Client: The target is the polyketide-8 synthase acyl carrier protein from an unclassified Streptomyces: MTAIKADDKQQIKEIICDILELEEDEISETSRFVEEHDADSMRLIEILSSLELNLGVTIEQADLPRMVNLAGVYEVVAEAAR

The starting nanobody, numbered sequentially along its chain, is: QVQLQESGGGLVQPGGSLRLSCAASGDISSALLIGWYRQAPGHQRELVAVKILFKPPKYTESVKGRFTISRDNARKMVYLQMNSLKPEDTAVYYCNAILPLDDFSFDNVYMYWGQGTQVTVSS

Computed backbone of the complex, before any changes:
Amino acid sequence: MTAIKADDKQQIKEIICDILELEEDEISETSRFVEEHDADSMRLIEILSSLELNLGVTIEQADLPRMVNLAGVYEVVAEAAR
Amino acid sequence: QVQLQESGGGLVQPGGSLRLSCAASGDISSALLIGWYRQAPGHQRELVAVKILFKPPKYTESVKGRFTISRDNARKMVYLQMNSLKPEDTAVYYCNAILPLDDFSFDNVYMYWGQGTQVTVSS
Repeated sequence: MTAIKADDKQQIKEIICDILELEEDEISETSRFVEEHDADSMRLIEILSSLELNLGVTIEQADLPRMVNLAGVYEVVAEAAR
Repeated sequence: QVQLQESGGGLVQPGGSLRLSCAASGDISSALLIGWYRQAPGHQRELVAVKILFKPPKYTESVKGRFTISRDNARKMVYLQMNSLKPEDTAVYYCNAILPLDDFSFDNVYMYWGQGTQVTVSS
């Protein structure tokens, strides 16, 4: 079982959808932020800082390449929270 | 390549103020993010203050209204003004910047970190 809670998954999704200006039914766990949801550098940096501030985690540079979709973000945040 | 070096830490009484400085070895005017993190003994490093390019600064809840992040691009400096300091603010404070390498993906940015400066708030 992953360490990430359902409430945290929902909070992450809400943060990302807000920043990317998406409705929750417009994004899946595997849809890619840059290629499918028009994310740019500023949006991706906003996502990073919002996750760190709201969830109290620190995300390392080595983990950034995994944060290409919701599934990757869930994994990185769960690992950072341990 | 950019190097960051913090200064301005020290011992201060509760209610006091400190101004942390972060000197950059290169131009940081294009930085996508500048920030201050802190790490207290036995705790994970946490984001304290962040300024994203073209956005208002943001702060962790426990420091809102007391801390102010700012930058002076001409002097290549980042600052953290810390007022109304409390014992729970005791930590090593790190300056951070994220610069673009080229067109953005998470593979194409570089995070720069300072060495840290100790802030101790005790009666």

Consultant: All structures and binding changes here are computed predictions, not laboratory measurements.

Client: The first design changes binder Tyr110 to Asn in CDR3, where the tyrosine only grazes target Gln61. How's binding affected?

Consultant: Positively, by prediction, so this becomes the incumbent. Asn110 has no stable contact with the target, and binder Val109 loses its backbone hydrogen bond to target Gln61. The contacts don't explain the gain.

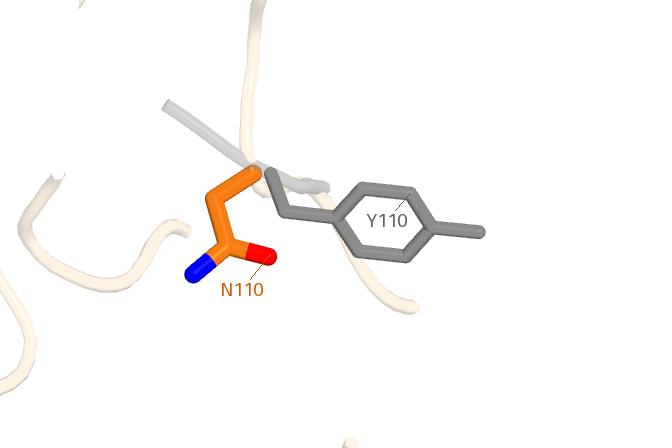
Tyr110 to Asn, old binder overlaid on the new pose, with the old side chain gray and the new orange; target residues, blue in other close-ups, are too distant to appear. In every panel, a dashed line is a polar contact in that particular model; a bond that most other predictions lack is treated as absent in the text.

Client: Binder Phe104, in CDR3, rests against target Ser41, Leu44 and Ile45. How does Phe104 to Tyr look for binding?

Consultant: Poor; predicted binding deteriorates, and the incumbent stays. The tyrosine merely skims target Val34 and Ser41. Its added hydroxyl may be awkward against a largely nonpolar stretch of helix.

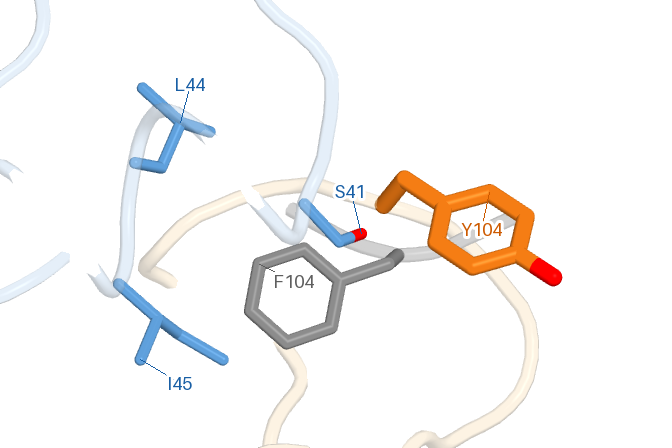
Phe104 to Tyr, with target Ser41, Leu44 and Ile45.

Client: Take Tyr59 to Asp, Ile98 to Glu and Phe104 to Leu. Tyr59, in CDR2, brushes target Leu53; in CDR3, Ile98 touches target Ile45 and Phe104 has its helix contacts. True or false: these weaken the binder.

Consultant: True, predicted binding is far weaker, and we drop them. No reliable pose emerges. Adding acids near hydrophobic residues of an already acidic target is plausibly costly, but the replacements can't be separated here.

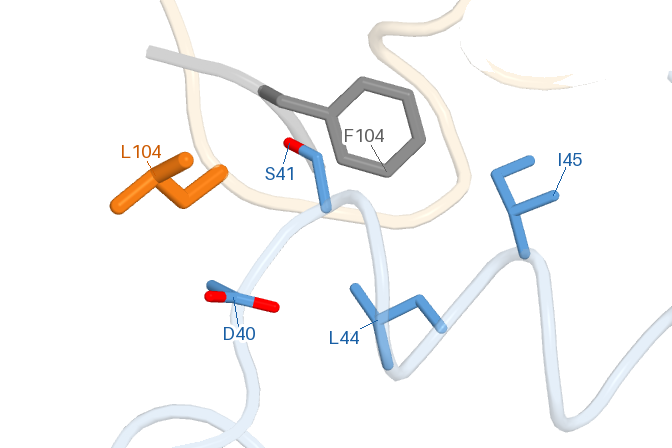
Phe104 to Leu, with target Asp40, Ser41, Leu44 and Ile45.

Client: Binder Phe106, in CDR3, nestles among target Leu44, Leu48, Leu64 and Met67. I was wondering whether Phe106 to Leu makes a weaker binder.

Consultant: Yes, weaker in the prediction, so phenylalanine stays. Leucine reaches only target Leu44 and Leu64, while binder Phe104 slips off target Leu44 and Ile45. The smaller side chain probably underfills this hydrophobic patch.

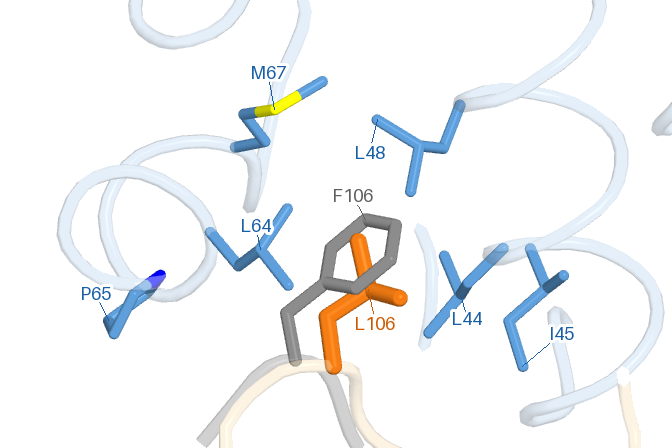
Phe106 to Leu, with target Leu44, Ile45, Leu48, Leu64, Pro65 and Met67.

Client: Binder Val50, in CDR2, touches target Ser49, Ile98 meets target Ile45, and Phe106 fills that patch. How's binding affected by Val50 to Gln, Ile98 to Met and Phe106 to Glu?

Consultant: Very negatively, as modelled, and the incumbent stands. There is no trustworthy pose to inspect. Burying a carboxylate among leucines is a likely problem, though the other replacements may contribute.

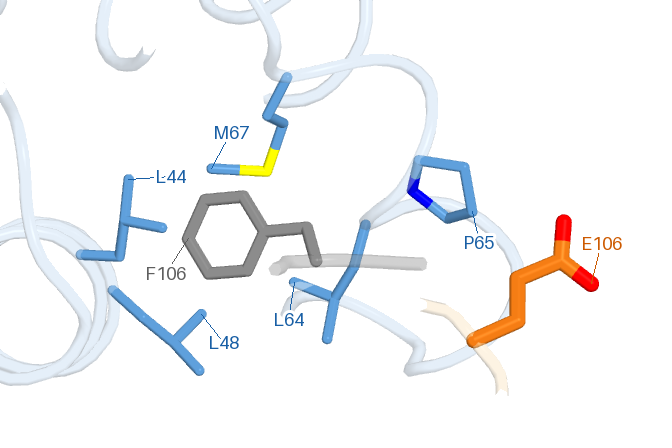
Phe106 to Glu, overlaid on the earlier pose, with target Leu44, Leu48, Leu64, Pro65 and Met67.

Client: How do Leu32 to Pro, Lys55 to Ile and Asp107 to Ala look? Leu32, in CDR1, covers target Met42 and Ile45; Lys55, in CDR2, forms a salt bridge with target Glu46; Asp107, in CDR3, touches target Pro65.

Consultant: Poor; computed binding declines, so none is kept. Each new residue retains its neighbors, but isoleucine cannot form the salt bridge. Binder Ile52 and Phe104 also lose touch with target Ile45. Those losses may outweigh new hydrogen bonds to target Gln61.

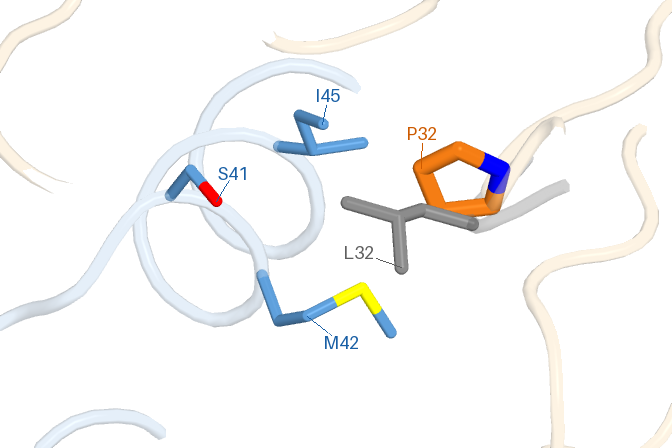
Leu32 to Pro, with target Ser41, Met42 and Ile45.

Client: Binder Leu33, in CDR1, lies against target Ile45. In CDR2, Lys58 leans on target Leu53, which Tyr59 brushes. True or false: Leu33 to Trp, Lys58 to Ile and Tyr59 to Ile weaken binding.

Consultant: True, by prediction, and the incumbent remains. Trp33 sits against target Leu48 and Ser49 instead, Ile58 keeps target Leu53, and Ile59 makes no lasting contact. Binder Leu47 and Val50 lose target Ser49, so the bulky ring may be crowding them, though it isn't tested alone.

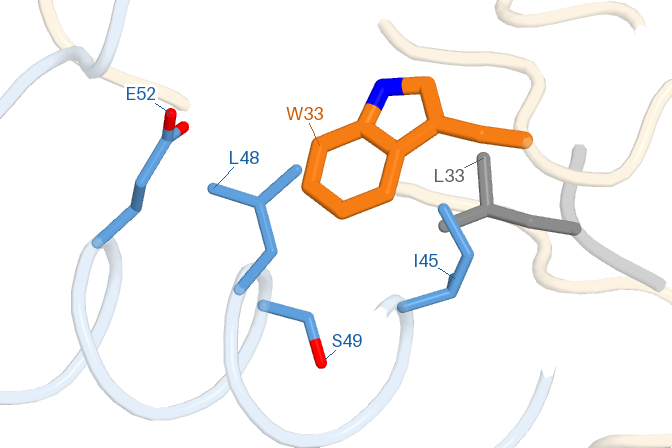
Leu33 to Trp, with target Ile45, Leu48, Ser49 and Glu52.

Client: Binder Phe104 still rests on target Ser41, Leu44 and Ile45. Would Phe104 to Leu by itself make a weaker binder?

Consultant: Yes, weaker is the expectation, so it is discarded. Leucine makes no consistent target contact. Together with the tyrosine result, this suggests the site suits a ring with phenylalanine's reach and no polar tip.

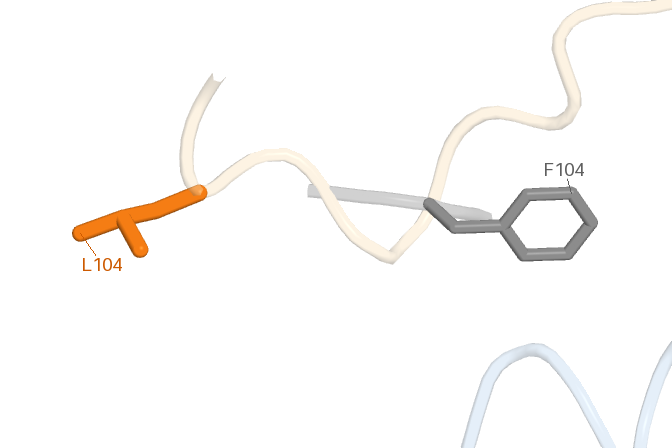
Phe104 to Leu, old binder overlaid on the new pose, with no target residue near enough to draw.

Client: Binder Leu32 covers target Met42 and Ile45, Ile98 also meets target Ile45, and Phe106 occupies the leucine-rich patch. How's binding affected by Leu32 to Ile, Ile98 to Ser and Phe106 to Leu?

Consultant: Very negatively, the prediction says, and we keep the incumbent. Ile32 preserves its contacts, but Ser98 hardly reaches target Ile45, and Leu106 holds only target Leu44. The drop exceeds that for Leu106 alone, perhaps because adjoining hydrophobic contacts thin out together.

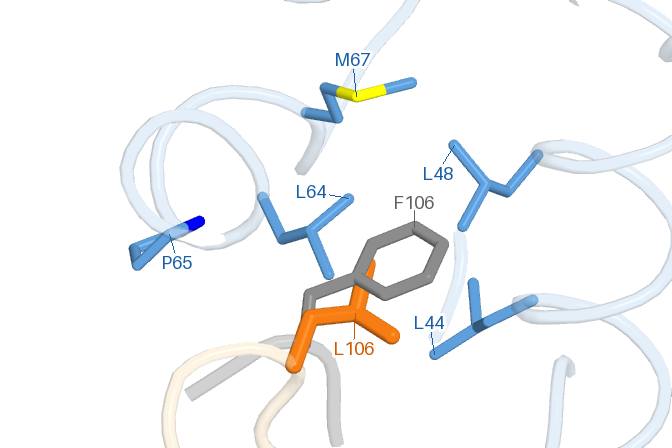
Phe106 to Leu, with target Leu44, Leu48, Leu64, Pro65 and Met67.

Client: Binder Leu33 lies against target Ile45. How does Leu33 to Arg look?

Consultant: Promising: predicted binding improves, and this is the new incumbent. Arginine keeps the contact with target Ile45, adding a hydrogen bond to target Ser49 and a salt bridge with target Glu52. It seems to suit a boundary on the helix, with its stem on nonpolar surface and its charged tip among polar groups.

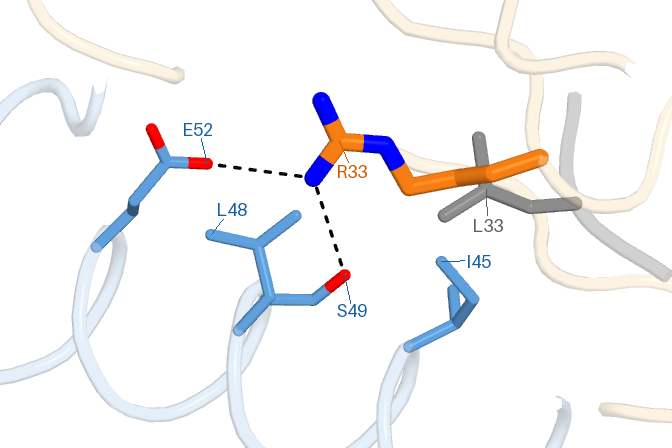
Leu33 to Arg, with target Ile45, Leu48, Ser49 and Glu52.

Client: Binder Lys58 now just skims target Ser50 and Leu53. In CDR3, Val109 and Met111 form backbone hydrogen bonds to target Gln61, which Met111 also rests against. True or false: Lys58 to Gly, Val109 to Ile and Met111 to Phe weaken binding.

Consultant: False; predicted binding barely shifts, so the incumbent holds. Gly58 grazes target Leu53, Ile109 adds target Ile45 and Leu64, and Phe111 adds target Leu64. Both hydrogen bonds persist, plausibly because they use the backbone. The extra packing brings no net benefit in this combination.

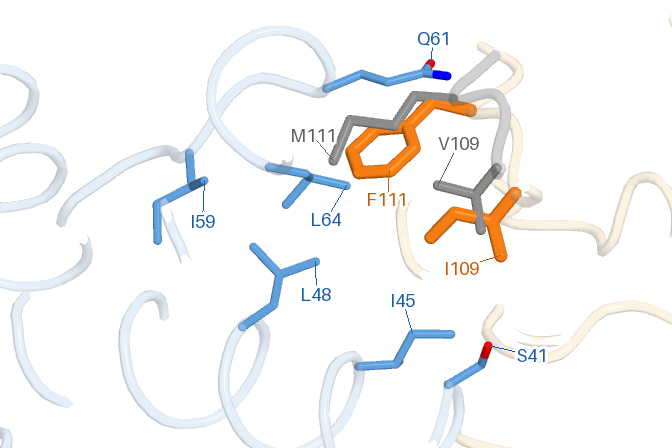
Met111 to Phe and Val109 to Ile, with target Ser41, Ile45, Leu48, Ile59, Gln61 and Leu64.

Client: Binder Leu53, in CDR2, brushes target Met42; Lys55 pairs with target Glu46 near the like-charged target Arg43; Ile98 touches target Ile45. I was wondering whether Leu53 to Asn, Lys55 to Thr and Ile98 to Ala make a weaker binder.

Consultant: Yes, far weaker as computed, and none carries forward. Asn53 settles against target Met42, but Thr55 loses the salt bridge and Ala98 scarcely reaches target Ile45. Every design replacing Ile98 is predicted to fare much worse, although each has other replacements too.

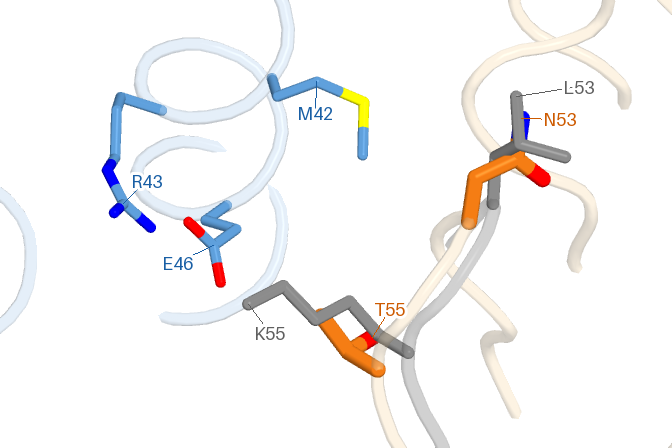
Lys55 to Thr and Leu53 to Asn, with target Met42, Arg43 and Glu46.

Client: Binder Val109 has its backbone hydrogen bond to target Gln61. How's binding affected by Val109 to Ile alone?

Consultant: It isn't, really, in the prediction, so valine stays. Isoleucine lies against target Gln61, while the backbone bonds to that residue from binder positions 109 and 111 disappear. Those bonds appear dispensable.

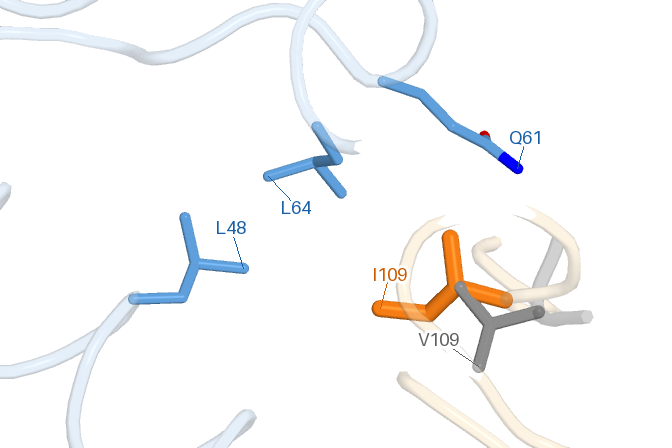
Val109 to Ile, with target Leu48, Gln61 and Leu64.

Client: Binder Lys55 pairs with target Glu46, close to target Arg43. How does Lys55 to Arg look?

Consultant: Unremarkable, with predicted binding about unchanged, and it isn't adopted here. Arginine keeps both the salt bridge and the unfavorable positive neighbor. Either basic residue seems able to do this job.

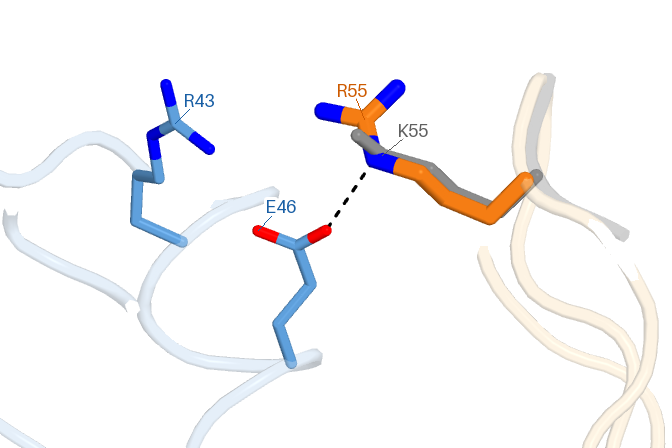
Lys55 to Arg, with target Arg43 and Glu46.

Client: Binder Ala31, in CDR1, has no regular target contact, Lys55 pairs with target Glu46, and Phe106 touches target Leu44, Leu48, Leu64 and Met67. True or false: Ala31 to Val, Lys55 to Arg and Phe106 to Trp weaken binding.

Consultant: False, predicted binding strengthens, and all three enter the incumbent. Trp106 spans target Leu44, Ile45, Leu48, Leu64 and Pro65. Arg55 keeps its salt bridge, and Val31 remains out of contact. Binder Leu101 gains a backbone hydrogen bond to target Ser41, though binder Arg33 loses its salt bridge. The larger ring may fill the patch better, but no design isolates it.

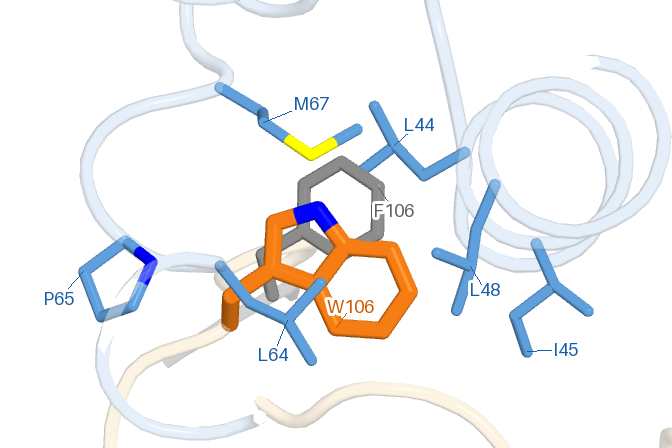
Phe106 to Trp, with target Leu44, Ile45, Leu48, Leu64, Pro65 and Met67.

Client: Binder Asn110 has no stable target contact. Might reversing it, Asn110 to Tyr, make a weaker binder?

Consultant: Yes, weaker by prediction, so asparagine stays. Tyrosine again only grazes target Gln61. Binder Arg33 regains its salt bridge, but binder Leu101 loses its bond to target Ser41 and its contact with target Leu44. Position 110 may act indirectly, through the shape of CDR3.

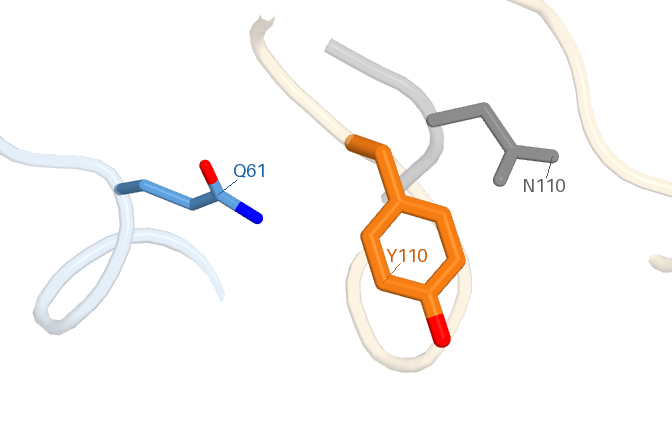
Asn110 to Tyr, with target Gln61.

Client: Binder Asp103, in CDR3, also lacks a steady target partner. How's binding affected by Asp103 to Lys?

Consultant: Negatively, as modelled, and the incumbent stays. Lysine finds no partner either. Binder Phe104 loses target Val34, while binder Arg33 regains its salt bridge. The contacts give no clear explanation, but added positive charge evidently isn't enough, even against an acidic target.

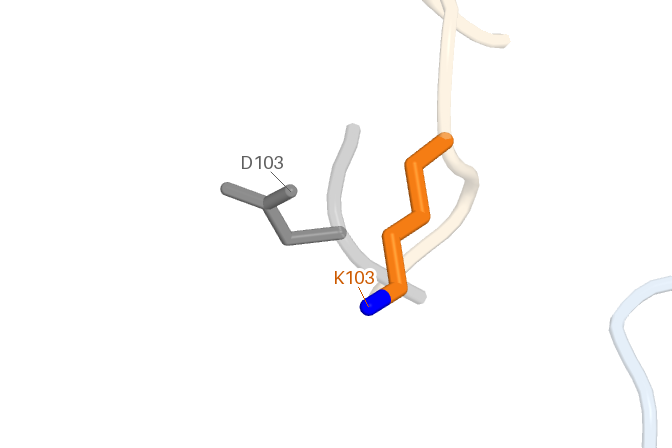
Asp103 to Lys, old binder overlaid on the new pose, with no target residue near enough to draw.

Client: Which design is best overall?

Consultant: The one carrying Ala31 to Val, Leu33 to Arg, Lys55 to Arg, Phe106 to Trp and Tyr110 to Asn. It is predicted to bind far better than the start, with a confidently modelled interface: QVQLQESGGGLVQPGGSLRLSCAASGDISSVLRIGWYRQAPGHQRELVAVKILFRPPKYTESVKGRFTISRDNARKMVYLQMNSLKPEDTAVYYCNAILPLDDFSWDNVNMYWGQGTQVTVSS

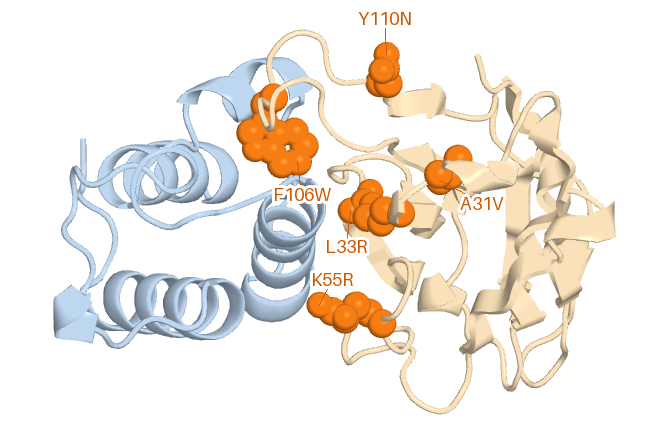
The final complex, target pale blue and binder pale orange, with side chains that differ from the start as orange spheres.

Client: What does this target want from a binder?

Consultant: The predictions favor hydrophobic cover around target Ile45, supplied by binder Leu32, Ile52, Ile98 and Leu101, and a large aromatic at binder position 106 for the patch around target Leu44, Leu48 and Leu64. At binder position 104, which finally sits by target Val34 and Asp40, they prefer phenylalanine to tyrosine or leucine.

Around that core, they favor positive charges with specific partners: arginine at binder position 33, reaching target Ser49, and lysine or arginine at 55, pairing with target Glu46. The binder's framework completes the interface, with Tyr37 hydrogen-bonding to target Glu52, the Arg45 backbone bonding to target Thr58, and Leu47 against target Leu53.

Away from direct contact, they prefer asparagine to tyrosine at binder position 110, and aspartate to lysine at 103. They disfavor shrinking the aromatics and, judging from combined replacements, putting acids or small residues into the hydrophobic core or giving up the salt bridge to target Glu46.